Designing a minibinder against a putative 3-methyladenine DNA glycosylase from Pseudomonadota

Target sequence: MRRSKTAAPWPGTIVPRAFFNRMATEVAPQLLNKILAAADGRAGRIVEVEAYAGALDPAAHTYRGKTPRNATMFGPPGHFYVYFTYGMHWCCNCVCGPDGAGTGVLIRALEPLHGLEQMRAARPPRTRDRDLCRGPARLTQAMGIGGAQDGVDLVGARDGFAIVDDGMAPPADLAGGPRIGIRVGQDLPWRWSVPGNRYVSGAVPRI

Starting binder sequence: SEFEERVRQFREALEEQGFPGVSRARIVELMFSAADALEAAGVQPEDMNMARVLFYRDADGDVAVAYRNPDGEIFVAQ

Predicted structure:
């Protein structure tokens, strides 16, 4: 009989597959204040997200259909879609909608909650705690998320990661805003963040 | 790997622009800051051009990174 190493208890209730089996634009704002947790004890509160709506969304990787690169987005909901970009970093997404929908939610920033020593060890020396997870590149590095996590089942939670609910509600009546880093679809208000949260990426005006 | 090639490219660009001897850890953080600048500029991954990655000293005297788009606009990480 093979026994798993005892994992730390999840810091909340695992979010069920039905939560993710909805339109990405409905899921995204409701992911705010949920927790992205690793079985090794690292966890961060989701404070900034973007929705990508597949065939309805010219900015989505999946707008023109399934490719080898984006195949995971067309799979079942409640899985990670993880991709490498700019030659520099990983982005992680929660797949949304029924199989074949091609939609998902990019996690853009976390507030660190647990496992900060491991996060610091995964980031450059002297990284401020505020900057551990402030952006897509930073959070995936801090959490140990890379290409091996593409396709991880966040609901089954047997692959080392889960999205959990600790009872903190998403912000009420939150309006979306424009997404960052896209060339088309700039009018679509599919980026949400926890208002005033200091861990949100790109919060200061550019020059 | 693609990541290690990018680290090498950033090191070369730093040296060419007068910032030799920057640690690998600092280079990786500059790469993540450059990604923020690229996002702000709307530059897609396939259109990234290392010749447009600019290094400078910020108000604290630390090396920082910006991206200059083809129109000459400068984008910085926050």
């Amino acid at each position: 009989m093979r026994r798993s190493k005892t994992a730390a208890p999840w810091p909340g209730t695992i979010v069920p597959r039905a939560f993710f089996n909805r339109m990405a634009t409905e899921v995204a704002p409701q992911l705010l204040n949920k927790i992205l947790a690793a079985a090794d004890g690292r966890a961060g509160r989701i404070v900034e997200v973007e929705a990508y709506a597949g065939a309805l969304d010219p900015a989505a990787h999946t707008y023109r259909g399934k490719t080898p690169r984006n195949a995971t987005m067309f799979g079942p909901p409640g899985h990670f879609y993880v991709y490498f970009t700019y030659g520099m970093h990983w982005c992680c997404n929660c797949v949304c909608g029924p199989d074949g929908a091609g939609t998902g939610v990019l996690i853009r920033a976390l507030e660190p909650l647990h496992g900060l020593e491991q996060m610091r060890a995964a980031r450059p020396p002297r990284t401020r705690d505020r900057d551990l997870c402030r952006g897509p590149a930073r959070l995936t590095q801090a959490m140990g998320i890379g290409g091996a996590q593409d396709g991880v089942d966040l609901v089954g939670a047997r692959d080392g990661f889960a999205i959990v609910d600790d009872g903190m509600a998403p912000p009420a009546d939150l309006a979306g805003g424009p997404r960052i880093g896209i060339r088309v679809g700039q009018d679509l208000p599919w980026r949400w963040s926890v208002p005033g949260n200091r861990y949100v990426s790109g919060a200061v005006p550019r020059i | 790997s693609e990541f290690e090639e990018r680290v090498r490219q950033f090191r070369e660009a730093l040296e060419e622009q007068g910032f030799p001897g920057v640690s690998r850890a600092r280079i990786v953080e500059l790469m993540f800051s450059a990604a923020d600048a690229l996002e702000a500029a709307g530059v897609q991954p396939e259109d990234m051009n290392m010749a447009r990655v600019l290094f400078y000293r910020d108000a604290d005297g630390d090396v920082a990174v910006a991206y200059r788009n083809p129109d000459g606009e400068i984008f910085v990480a926050q």

All structures and binding outcomes here are computational predictions, and none comes from an experiment.

What happens when the binder's second helix takes E29N, F32V and A35E together?

Prediction: The variant underperforms the starting design in silico by a wide margin and yields no reliable complex. Originally, binder Glu29 forms salt bridges with the target's Arg123 and Arg138, Phe32 rests against target His89, Ala137, Arg138 and Gln141, and Ala35 grazes target Met88 and His89. Losing a charge, losing a ring or burying a new acid could each be responsible.

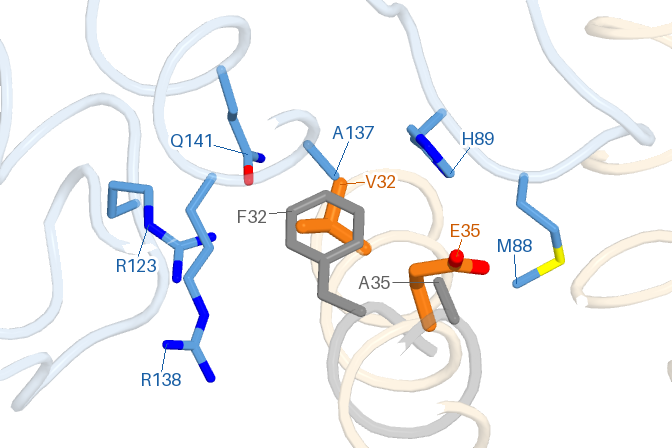
F32V and A35E near target Met88, His89 and Arg138, with old side chains gray, new ones orange and target residues blue. These views use one predicted model apiece and draw its polar contacts as dashes; some don't hold up in repeat predictions, and the text doesn't count them.

How does the binder fare with F3W and R6M in its first helix and Q78T at its C-terminus?

Prediction: It greatly underperforms the start in silico, and its placement is uncertain. Binder Phe3 originally contacts target Phe84 and Met88, Arg6 hydrogen-bonds to the backbone of target Tyr86, and Gln78 touches target Val204. Methionine cannot supply that hydrogen bond and tryptophan may crowd its neighbors, but their effects cannot be separated.

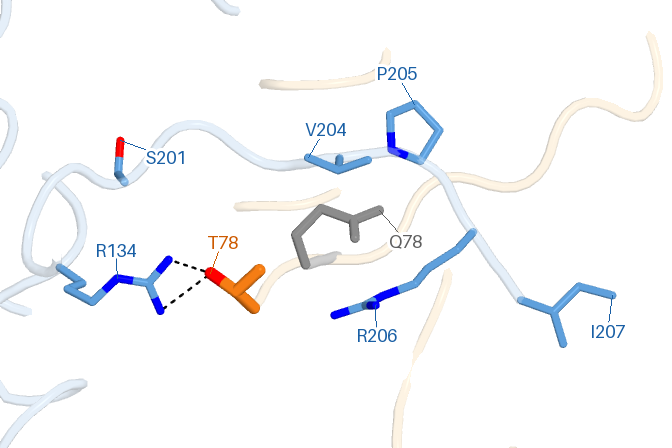
Q78T with target Arg134, Val204 and Pro205.

What does R6H do by itself?

Prediction: In silico, it underperforms the start heavily, with no dependable binding mode. Binder Arg6 lies along target Gly87 and Met88 while bonding to the Tyr86 backbone. Histidine can donate a hydrogen bond too, but is probably too short to do so here.

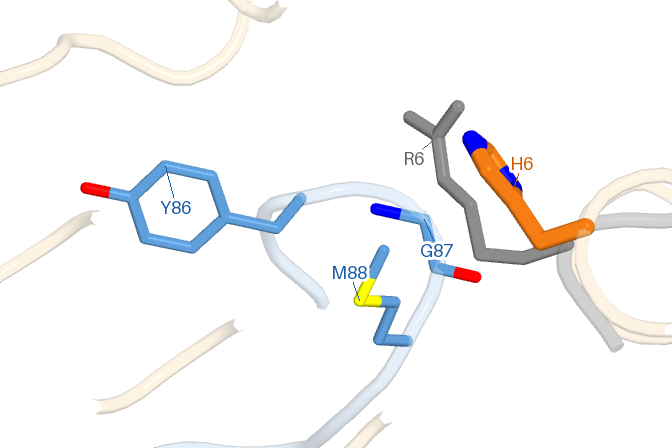
R6H with target Tyr86, Gly87 and Met88.

What is the effect of Q44W, in the loop after the second helix?

Prediction: This variant underperforms the start in silico. Binder Gln44 hydrogen-bonds to the backbone of target Gly181 and leans on Arg183. Tryptophan keeps the Arg183 contact and reaches target Ala59, but loses the hydrogen bond, which the extra surface apparently does not repay.

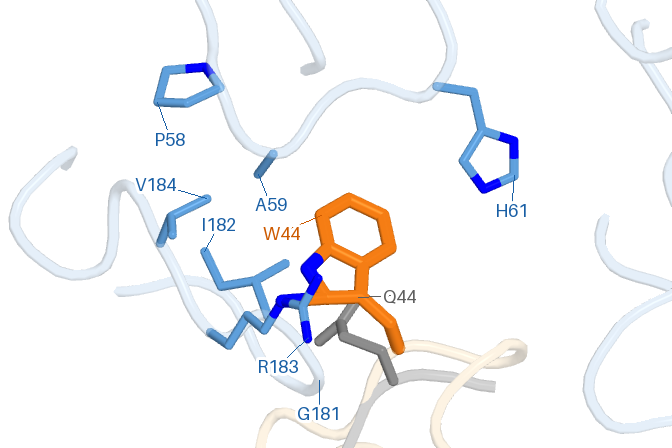
Q44W with target Ala59, Gly181 and Arg183.

How does F32N, in the second helix, compare with the start?

Prediction: It underperforms in silico. Binder Asn32 still touches target Arg138 and hydrogen-bonds to Gln141, but gives up the ring's contacts with target His89 and Ala137. Binder Gln78 also gains a hydrogen bond to the backbone of target Ala203. Broad aromatic packing seems to be worth more than these polar additions.

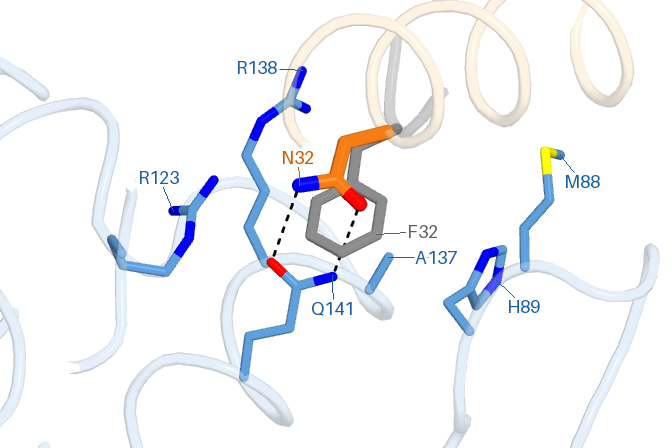
F32N with target His89, Ala137, Arg138 and Gln141.

What follows from D36F, one helical turn further along?

Prediction: The variant underperforms the start sharply in silico and cannot be positioned with confidence. Binder Asp36 forms a salt bridge with target Arg138. Phenylalanine removes the charge and adds bulk, probably a poor match for this arginine-rich surface.

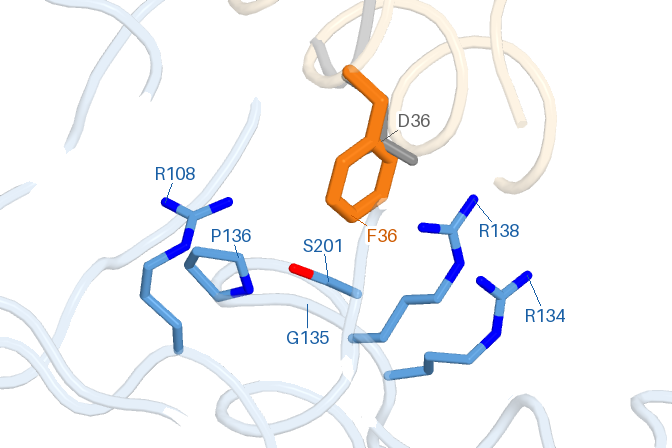
D36F overlaid on the earlier design's pose, with target Arg108, Arg134 and Arg138.

How does S33D, on the same helix, perform?

Prediction: It outperforms the start in silico and becomes the best design so far. The hydrogen bond from binder Ser33 to target Arg138 becomes a salt bridge, joining those from binder Glu29 and Asp36. The better charge match likely explains the gain, which comes even though binder Met48 loses contact with target Tyr86.

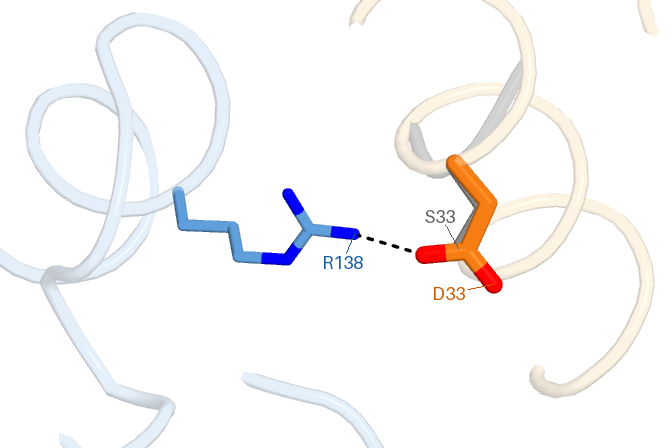
S33D with target Arg138.

With S33D carried forward, what does E39P do in the second helix?

Prediction: It underperforms the best design so far by a large margin in silico, leaving no credible complex. Binder Glu39 forms a salt bridge with target Arg108, lies against Ile180 and Gly181, and shares a backbone hydrogen bond with Gly181. Proline has no charge and restricts the backbone, so it may disrupt both the salt bridge and the helix.

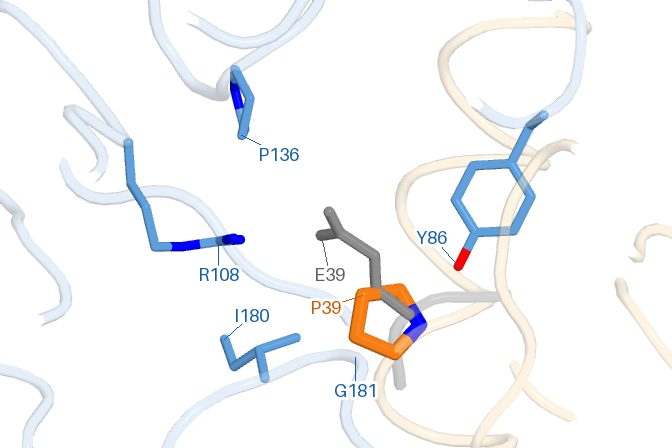
E39P overlaid on the earlier design's pose, with target Arg108, Ile180 and Gly181.

What comes of combining F3L, F32N and E39M?

Prediction: In silico, the combination badly underperforms the S33D design, and its pose is unresolved. It shrinks binder Phe3 beside target Phe84 and Met88, removes the Phe32 ring from target His89 and its neighbors, and takes away the charge facing target Arg108. F32N was unfavorable alone, but each mutation's share here is unknown.

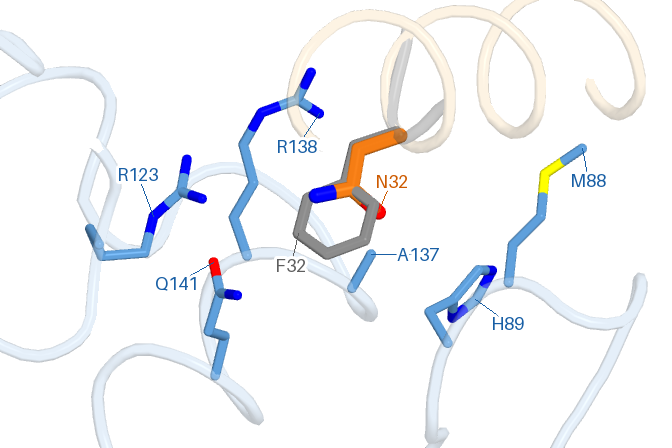
F32N overlaid on the earlier design's pose, with target His89, Arg123 and Arg138.

How does G42F, in the loop after the second helix, affect the design?

Prediction: The variant underperforms the best design so far in silico. Binder Gly42 only brushes target Gly181, Ile182 and Arg183, whereas phenylalanine settles against Gly181. The contacts offer no clear reason for the decline.

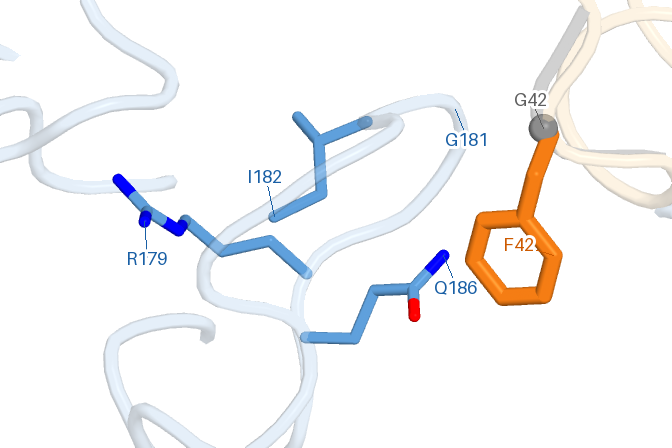
G42F with target Gly181, Ile182 and Gln186.

What about E39D, which exchanges one acid for another?

Prediction: It markedly underperforms the S33D design in silico. Binder Asp39 still touches target Ile180 but loses the Arg108 salt bridge and the backbone hydrogen bond to Gly181. Elsewhere, binder Phe32 leaves target Arg138, while binder Glu29 and Met48 pick up target Pro124 and Tyr86, respectively. Aspartate is one carbon shorter than glutamate, so reach appears to matter as well as charge.

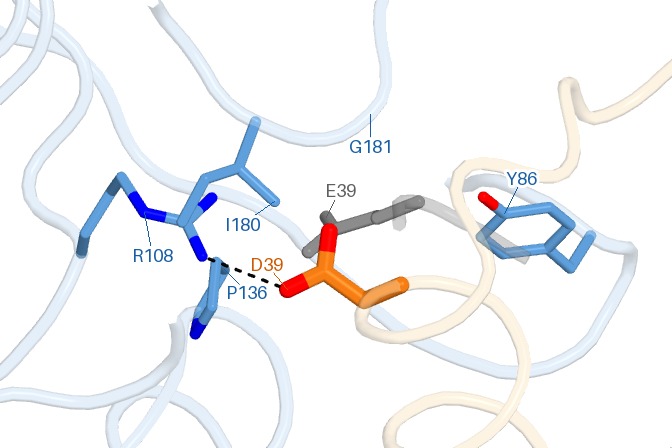
E39D with target Arg108, Ile180 and Gly181.

What does the loop mutation M48L bring?

Prediction: This variant outperforms the S33D design in silico and takes over as the best design so far. Binder Met48 rests on target Met88, while leucine makes only glancing contact with target Tyr86 and Met88. The contacts do not account for the gain, though a less flexible side chain might steady the loop.

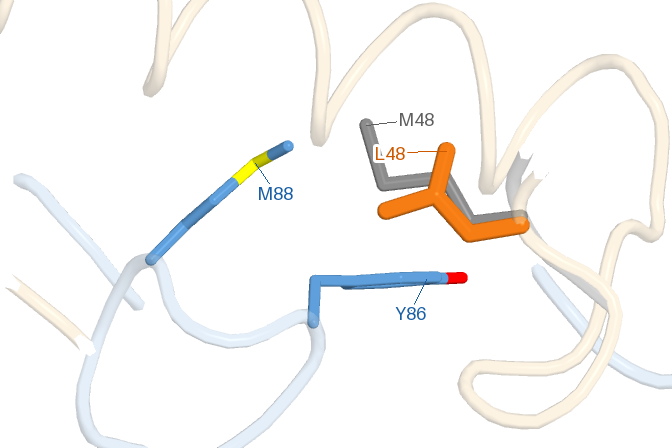
M48L with target Tyr86 and Met88.

With S33D and M48L in place, how do A25I, D33L and E46Y fare together?

Prediction: They underperform the best design so far severely in silico, with no trustworthy pose. Beforehand, binder Ala25 skims target Pro124 and Pro125, Asp33 pairs with target Arg138, and Glu46 pairs with target Arg183. Lost charge pairing and added bulk are both plausible causes.

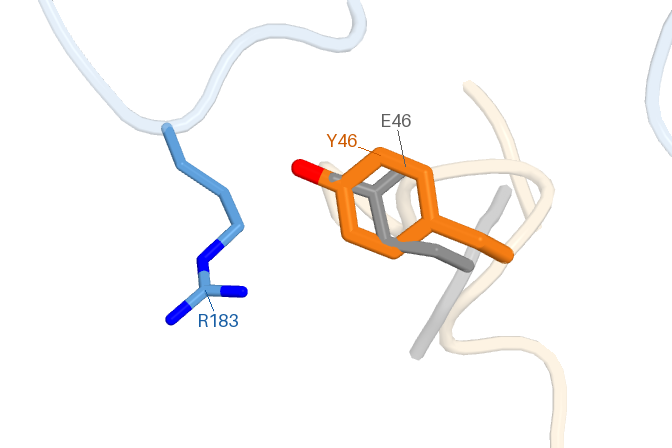
E46Y with target Arg183.

What is the result of F32L, A40G and P45I?

Prediction: This set also greatly underperforms in silico, and the model cannot settle on a complex. Leucine lacks the flat ring that binder Phe32 lays against target His89 and Arg138. Glycine may loosen the helix where binder Ala40 grazes target Ile180, and isoleucine may relax the loop where binder Pro45 meets target Tyr86. No one mutation can be blamed.

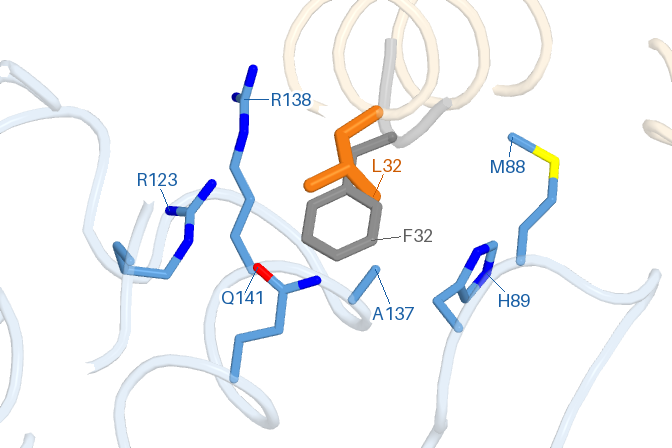
F32L with target His89, Ala137, Arg138 and Gln141.

What does A25I do alone in the second helix?

Prediction: In silico, it underperforms the best design so far by a wide margin. Binder Ile25 only grazes target Pro125, yet binder Glu29 loses its salt bridge to target Arg123 and Phe32 loses contact with target Arg138. The larger, branched side chain may shift the helix. This mutation could therefore have been enough to impair the earlier combination containing it.

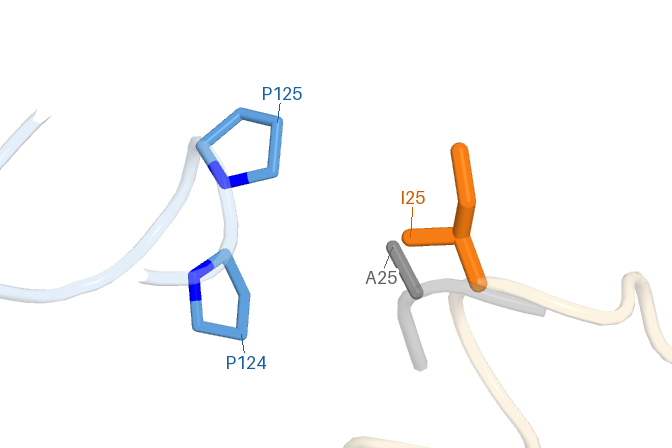
A25I with target Pro124 and Pro125.

How do the loop mutations G42R, A51G and V76R perform as a group?

Prediction: The variant outperforms the S33D and M48L design in silico, making it the best design so far. Binder Arg42 lies against target Ile182, which glycine only brushed, and Arg76 lightly touches target Val204, where valine had no lasting contact. Binder position 51 has no stable target contact before or after. The added contacts may help, but the credit belongs to the group.

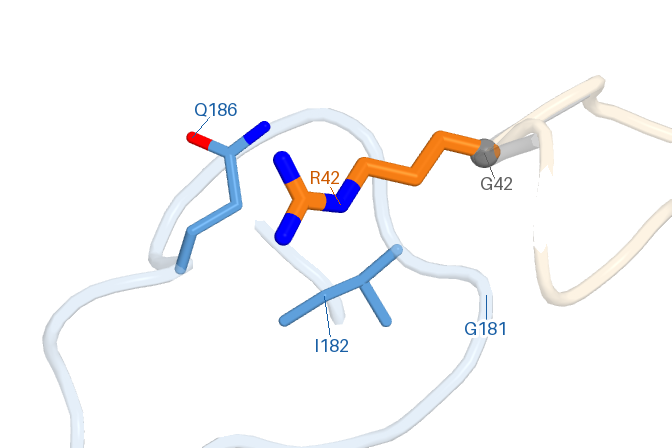
G42R with target Gly181, Ile182 and Gln186.

With that group retained, what does E29F do in the second helix?

Prediction: It underperforms the best design so far heavily in silico. Binder Phe29 touches target Pro124 in place of glutamate's salt bridges to Arg123 and Arg138. Binder Phe32 also loses its packing against target Arg138, and Glu39 against target Gly181. A new salt bridge between binder Asp62 and target Arg126 evidently does not compensate.

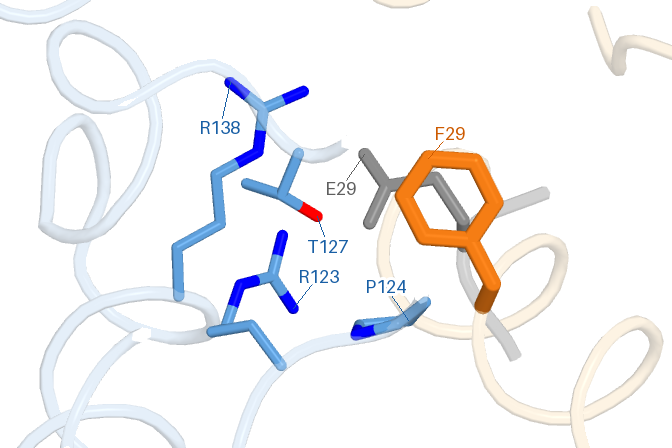
E29F with target Arg123, Pro124 and Arg138.

How does E29T, a small polar residue at the same position, compare?

Prediction: It too underperforms the best design so far by a large margin in silico. Binder Thr29 touches target Pro124 and forms no salt bridge, while binder Arg6 loses its packing against target Gly87, and Glu39 against target Gly181. Since a large and a small neutral residue both fare poorly, the missing charge is the likeliest explanation.

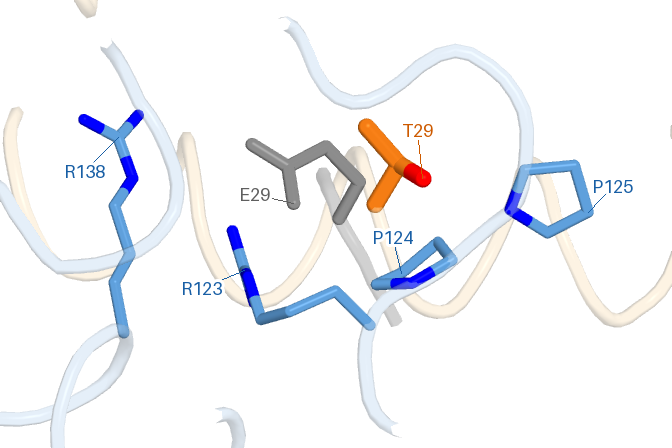
E29T with target Arg123, Pro124 and Arg138.

The best design overall carries S33D, G42R, M48L, A51G and V76R. It far outperforms the start in silico, and its interface is predicted with confidence.

Final binder sequence: SEFEERVRQFREALEEQGFPGVSRARIVELMFDAADALEAARVQPEDLNMGRVLFYRDADGDVAVAYRNPDGEIFRAQ

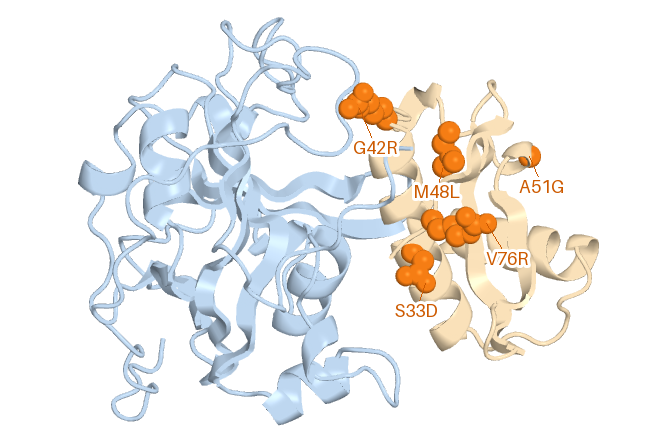
The final complex, with the target pale blue, the binder pale orange and side chains that differ from the start as orange spheres.

The predictions favor a binder that meets this target's arginines with well-placed acids: Glu29 for target Arg123 and Arg138, Asp33 and Asp36 for target Arg138, and the longer reach of Glu39 for target Arg108. Binder Asp47 pairs with target Arg183 in the model, although it was never varied.

They also favor an aromatic ring at binder position 32 and hydrogen bonds from binder Arg6 and Gln44 to the backbone of target Tyr86 and Gly181, respectively. Nonpolar side chains complete the modelled interface, with binder Phe3, Phe10 and Met31 around target Met88, and binder Leu38 and Pro45 against target Tyr86. Leucine is preferred to methionine at binder position 48, while Arg42, Gly51 and Arg76 are supported only together.

The predictions argue against neutralizing the second helix's interface acids, shortening binder Arg6 or Glu39, enlarging binder Ala25, or placing bulky aromatics at binder positions 42 and 44.